Review of a minibinder against the Buhlduvirus SprT-like domain-containing protein

An isoleucine on a loop near the amino terminus was the landmark of this site on the SprT-like domain-containing protein from Buhlduvirus. Beside that loop lay a helical surface rich in tyrosines. All structures and outcomes described here were predicted by a model, and none was measured in an experiment.

Target sequence: MKSKGSIDTYNTIYPIDFIVASNSIKLVDLQKLLQYFDKTELDDSILKGDATTTACFNKKTKKYCILVKCNITKDKSTSLSLLVDVAAHEAIHVCCDTYQYIESDIPVKYTLQEPFAYLCGYVTKCIFNTMCKK

Starting binder sequence: HSYESSAAAYYRANLQHLKVLARRDIRYAKKIGDDEAVKLTKESIKNFQDVIDSIDDLSDDEITEKAMKVANPFKPLHVYMIEVIREAKQ

A model of the two together, with the target as the first chain:
């Protein structure tokens, strides 16, 4: 039996849409999501590597969107260490894209380090959660 | 500092960050003489602080709901202008 996959939206408190698509999501369902994005590079390139992070404007919601497409999942051949590595890697992209969008500095001052650090931990958990849904 | 993985820790830190962004918006609004934007942005700061002040008395779901409720209507002025410009180019 094939796994269904998932497209999950996560709240960050920032004025962005944060969306994670799991490994086994069908391309047609992903394309239905992407039809409102203005970034034309969301075709085959989104399926390369262990995961991709894409930031674009969503024409339907009128909001900046950050999409993580996972191309690995939890299974017998894939170590949890690799899943954590990939999730943390993409999480940095999401957090940097978020801070760039709101024009906030990334932890160069003590007062901003904790919000960014907590965002990174939260985003990592979100990506890992959807990644493990197959 | 130690890391705490909880909704309370996350939203306390990130609502404080939203207050910093809101104070930046107030400085800009004052510069351009937009008294209504100053008033509304001060209300956002108060709303962010009210959630922070109550956070230890709330469940994780309640924290998330209250934090998002006060954060959703707040959009930093710079972000709003970027989105208007991008929509006009579409």
């Amino acid at each position: 039996m094939k796994s269904k996959g998932s497209i999950d939206t996560y709240n960050t408190i920032y004025p962005i849409d944060f969306i994670v698509a799991s490994n086994s999501i069908k391309l047609v369902d992903l394309q239905k999501l992407l039809q409102y994005f203005d970034k034309t590079e969301l075709d085959d390139s989104i399926l390369k590597g262990d995961a991709t992070t894409t930031a674009c404007f969503n024409k339907k919601t009128k909001k900046y969107c950050i999409l993580v497409k996972c191309n690995i999942t939890k299974d017998k051949s894939t170590s949890l260490s690799l899943l954590v590595d990939v999730a943390a890697h993409e999480a940095i992209h999401v957090c940097c894209d978020t801070y760039q969008y709101i024009e906030s500095d990334i932890p160069v001052k003590y007062t901003l380090q904790e919000p960014f650090a907590y965002l990174c931990g939260y985003v990592t958990k979100c990506i890992f959660n959807t990644m493990c849904k197959k | 500092h130690s890391y705490e993985s909880s909704a309370a820790a996350y939203y306390r830190a990130n609502l404080q960050h939203l207050k910093v962004l809101a104070r930046r918006d107030i400085r800009y609004a004052k510069k351009i003489g937009d008294d209504e934007a100053v008033k509304l942005t001060k209300e956002s700061i108060k709303n962010f602080q009210d959630v922070i002040d109550s956070i230890d008395d709330l469940s994780d779901d309640e924290i998330t709901e209250k934090a998002m409720k006060v954060a959703n209507p707040f959009k930093p002025l710079h972000v709003y202008m970027i989105e208007v410009i991008r929509e006009a180019k579409q």

The binder had 90 residues and three helices. Helix 1 lay across the target's Ile13, Tyr14, Pro115 and Tyr118, while helix 3 met both Ile13 and the stretch from Tyr101 to Glu103.

Trial 1. In the Ser54 to Lys variant, predicted recognition of the target was about equal to that of the running best, then the starting design. Neither side chain made steady contact from this helix 2 position, so the added charge apparently had no partner on the target.

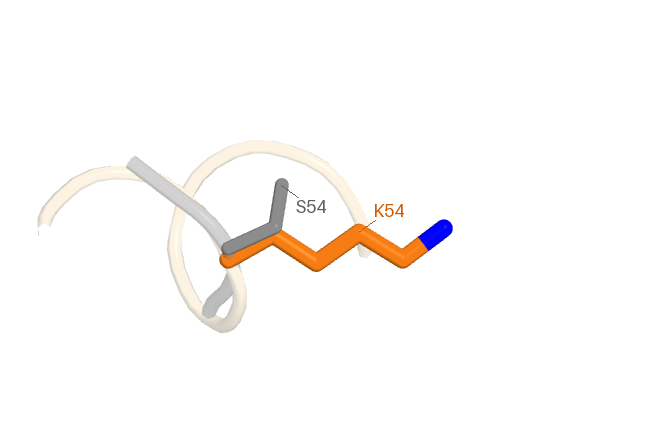
Ser54 to Lys, with the old side chain gray and the new one orange; target residues, otherwise blue, are too distant to appear. Dashes in these pictures mark polar contacts in a single prediction; the description keeps to bonds found in a majority of the models.

Trial 2. The Leu21 to Val variant was expected to bind about as tightly as the running best. In helix 1, leucine had rested against the target's Ile102, which the shorter valine only grazed. The hydrogen bond from binder Glu83 to target Tyr101 also disappeared, suggesting that neither contact was essential.

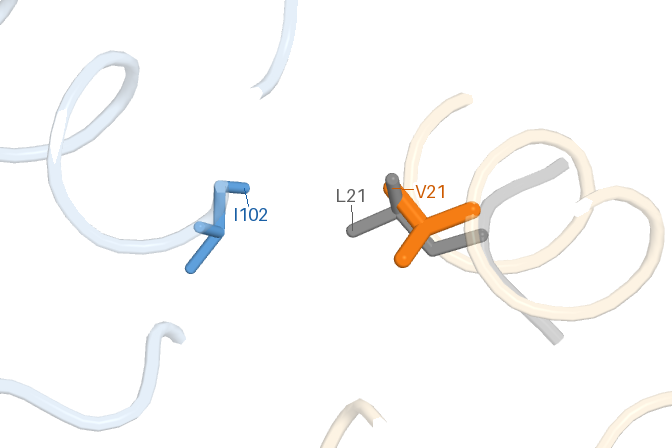
Leu21 to Val beside the target's Ile102.

Trial 3. Modelling placed Glu4 to Asp level with the running best. Both acids, in the binder's opening loop, merely brushed the target's Tyr118. The neighbouring Ser5 lost its hydrogen bond to target Lys125 at no evident cost.

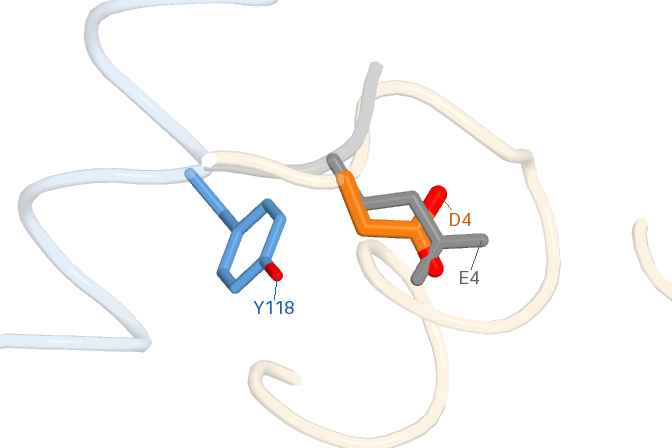
Glu4 to Asp with the target's Tyr118.

Trial 4. The binder bearing Ala13 to Asn was predicted to perform like the running best. This helix 1 position lay against the target's Tyr118 before and after, so there seemed to be room for an amide but no extra use for it.

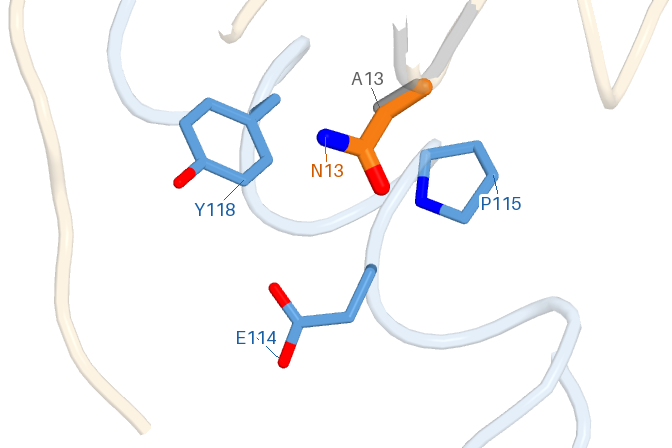
Ala13 to Asn near the target's Glu114, Pro115 and Tyr118.

Trial 5. Against the target, the Ile82 to Phe form was computed to be on a par with the running best. Neither residue held a steady target contact from this point in helix 3, and the aromatic ring brought no apparent benefit.

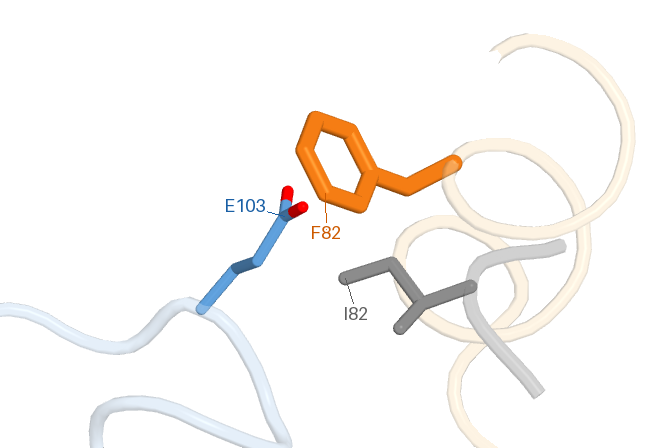
Ile82 to Phe with the target's Glu103, the old binder laid onto the new pose.

Trial 6. Put simply, His78 to Asn was predicted to make the binder stick more tightly. In helix 3, histidine had touched and hydrogen-bonded to the target's Glu103. Asparagine bonded instead to the backbone of Tyr101 and nestled against Ile102 and Glu103. Binder Ala13 and Ile82 gained contact with target Pro115 and Tyr101, respectively, while binder Glu83 lost its hydrogen bond to Tyr101 and binder Glu87 its salt bridge to Lys62. The smaller side chain may have let the helices settle more closely on the target. The mutation was carried forward.

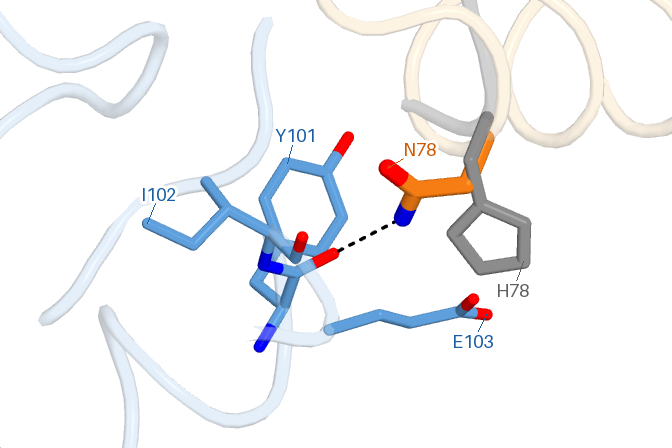
His78 to Asn alongside the target's Tyr101, Ile102 and Glu103.

Trial 7. With Ser44 changed to Ala, modelled recognition matched that of the new running best. Alanine generally suits a helix, but this helix 2 position had no lasting target contact in either form.

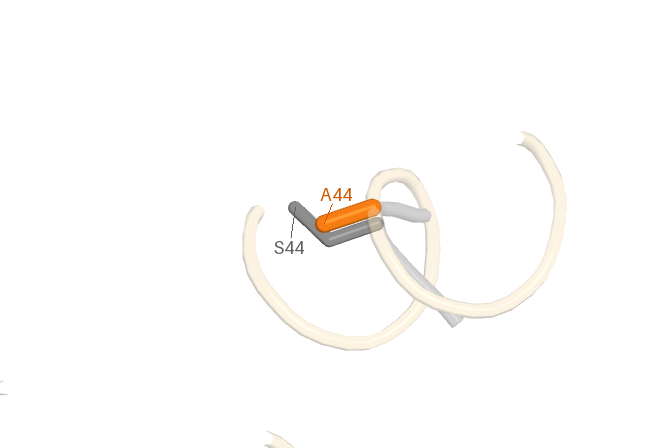
Ser44 to Ala, with no target residue near enough to draw.

Trial 8. The Leu18 to Trp variant was expected to bind more weakly than the running best. Leucine had fitted against the target's Ile13 and Tyr14 from helix 1, whereas the tryptophan variant could not be placed reliably. The indole was probably too bulky for the space beside that loop.

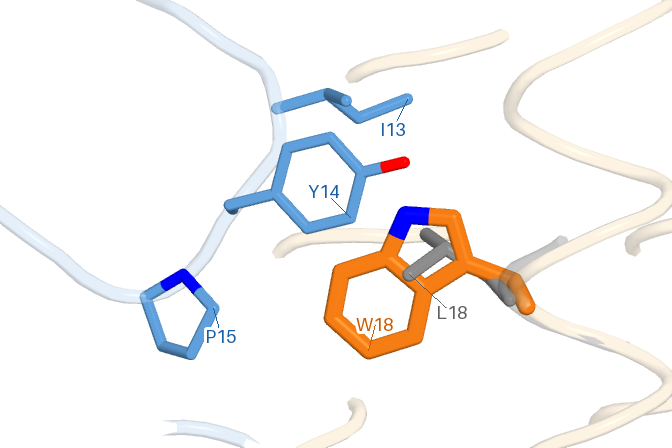
Leu18 to Trp with the target's Ile13, Tyr14 and Pro15.

Trial 9. The prediction for Ala9 to Leu put it level with the running best. Both residues leaned on the target's Tyr118 from helix 1, and the extra hydrophobic bulk found no new partner.

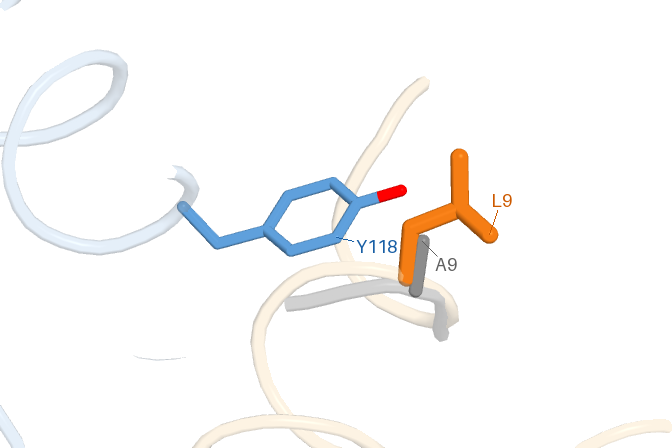
Ala9 to Leu next to the target's Tyr118.

Trial 10. The binder bearing Val79 to Trp was predicted to underperform the running best by a wide margin. Valine, in helix 3, had sat among the target's Pro15, Tyr101 and Ile102. With tryptophan, no dependable bound arrangement emerged. A space that suited a compact branched residue most likely could not hold two fused rings.

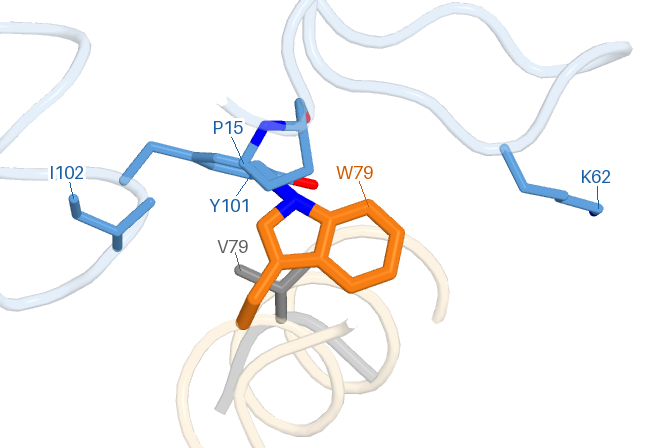
Val79 to Trp amid the target's Pro15, Lys62, Tyr101 and Ile102.

Trial 11. The Asn14 to Gln form performed better than the running best in the model. From helix 1, asparagine had touched the target's Tyr14 and Pro115 and hydrogen-bonded to Tyr14. Glutamine kept that bond, added one to the backbone of Pro115, and lay against Ile13 and Tyr14. Its extra methylene plausibly let the amide bridge the target's loop and helix. Elsewhere, binder Met68 and Pro76 gained contacts with the loop, although binder Tyr10 lost its hydrogen bond to the backbone of target Thr12. The mutation joined Asn78 in the running best.

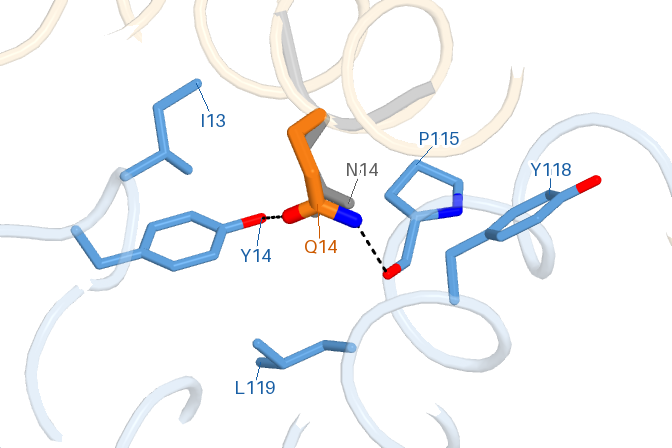
Asn14 to Gln with the target's Ile13, Tyr14, Pro115, Tyr118 and Leu119.

Trial 12. Ala71 to Glu was predicted to make the binder stick far less tightly. This helix 3 position touched the target's Ile13 in both forms, so the mutation set a carboxylate against a hydrophobic side chain. The cost of shielding that charge from water was a likely cause. Among other shifts, binder His17 lost its hydrogen bond to target Tyr99, while binder Tyr10 regained its bond to Thr12.

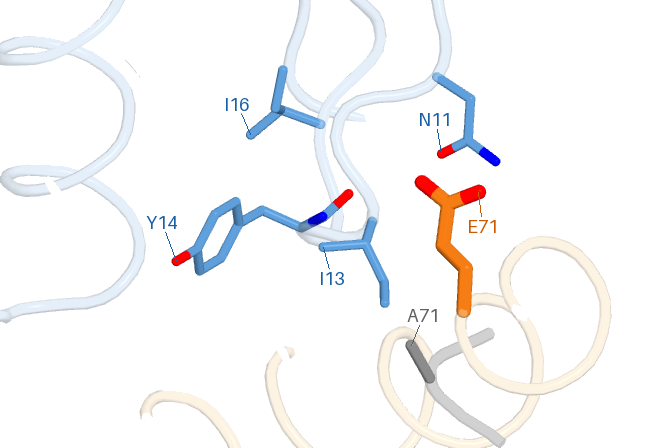
Ala71 to Glu near the target's Asn11, Ile13, Tyr14 and Ile16.

Trial 13. In the Glu83 to Arg variant, predicted recognition was poorer than in the running best. The helix 3 glutamate had only skimmed the target's Lys62 and Tyr101. Arginine reached target Phe57, but binder Asn78 lost its contacts with Tyr101, Ile102 and Glu103. Reversing the charge near a target lysine may have nudged this end of the helix out of place.

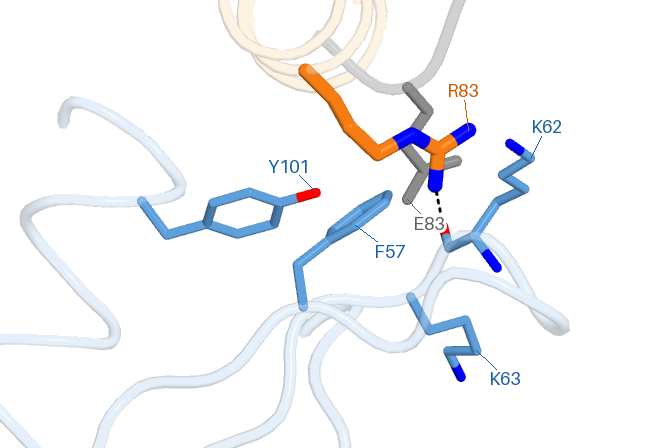
Glu83 to Arg with the target's Phe57, Lys62, Lys63 and Tyr101.

Trial 14. The Ser2 to Ile variant was expected to bind about as tightly as the running best. Whether polar or hydrophobic, this residue in the opening loop formed no stable contact with the target.

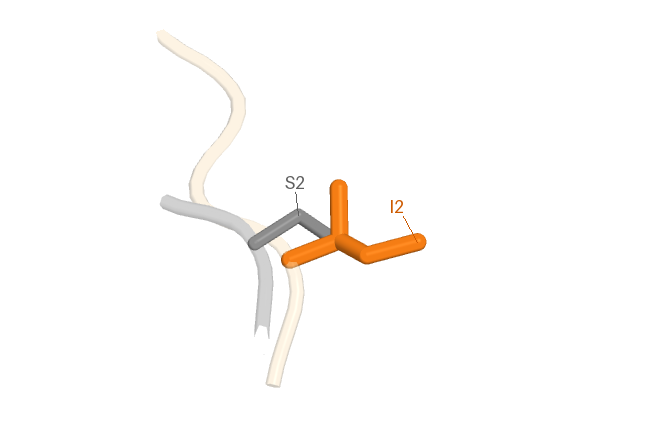
Ser2 to Ile, with no target residue within drawing range.

Trial 15. Modelling placed Leu15 to Gln far below the running best. Leucine had pressed on the target's Ile13 from helix 1, and with glutamine the binder's position became uncertain. Since the two residues are similar in size, the loss of hydrophobic character was the likelier explanation.

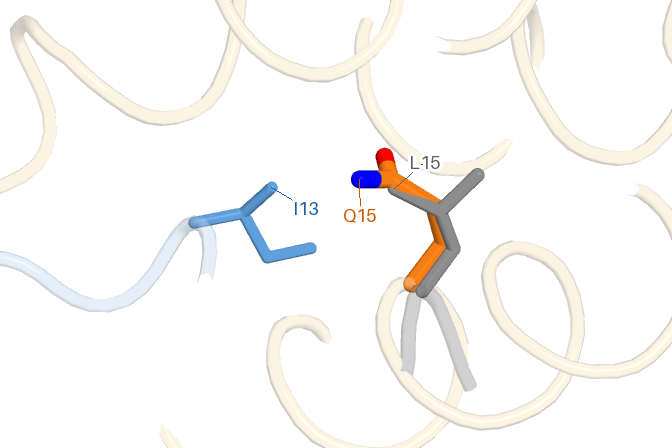
Leu15 to Gln beside the target's Ile13.

Trial 16. The binder bearing His1 to Gln was computed to perform like the running best. Its first residue exchanged a contact with the target's Tyr110 for one with Glu114, as might suit a flexible chain end.

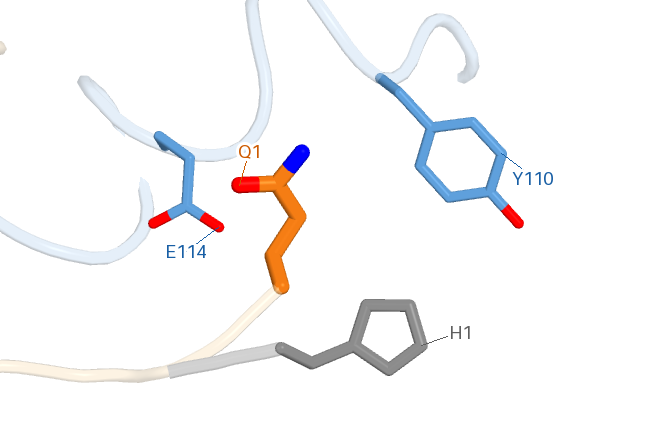
His1 to Gln with the target's Tyr110 and Glu114.

Trial 17. Against the target, the Phe48 to Tyr form was predicted to perform far better than the running best. Neither ring made steady target contact from helix 2. However, binder Lys75 in helix 3 now lay against target Tyr14 and hydrogen-bonded to the backbone of Thr12 and Tyr14. Binder Pro76 left Pro15, and binder Asn78 released Tyr101 and Ile102. The added hydroxyl may have altered the seating of helix 3, though the contacts did not show how. The mutation was kept.

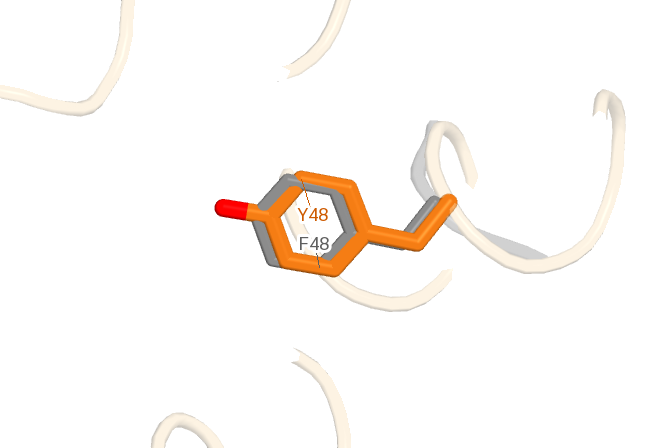
Phe48 to Tyr, with no target residue close enough to show.

The best design overall combined Asn14 to Gln, Phe48 to Tyr and His78 to Asn, and was predicted to bind far better than the start, with a confidently modelled interface.

Final binder sequence: HSYESSAAAYYRAQLQHLKVLARRDIRYAKKIGDDEAVKLTKESIKNYQDVIDSIDDLSDDEITEKAMKVANPFKPLNVYMIEVIREAKQ

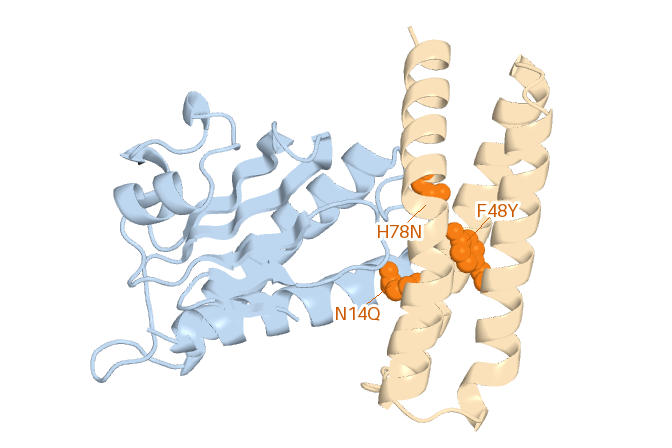
The whole final complex, with the target pale blue, the binder pale orange and the side chains that differ from the start as orange spheres.

The predictions favored a hydrophobic surround for the target's Ile13, supplied by binder Leu15, Leu18, Met68 and Ala71, with a compact Val79 against target Pro15. Around that patch they favored polar groups with enough reach: binder Gln14 to Tyr14 and the Pro115 backbone, and binder Lys75 to the loop backbone. Tyrosine was preferred at binder position 48, apparently indirectly. Asparagine at 78 helped when introduced, although its contacts did not persist.

Other parts of the final interface were never tested by mutation. Binder His17 hydrogen-bonded to the target's Tyr14, Tyr99 and Ser104, binder Tyr10 lay against Tyr118 and Tyr122, and binder Arg24, Arg86 and Lys89 gathered around Glu103. The mutations tried in the binder's opening loop and at positions 9, 13, 21, 44, 54 and 82 made little difference. The predictions argued against tryptophan at binder position 18 or 79, arginine at 83, and a polar or charged residue facing the target's Ile13 from position 15 or 71.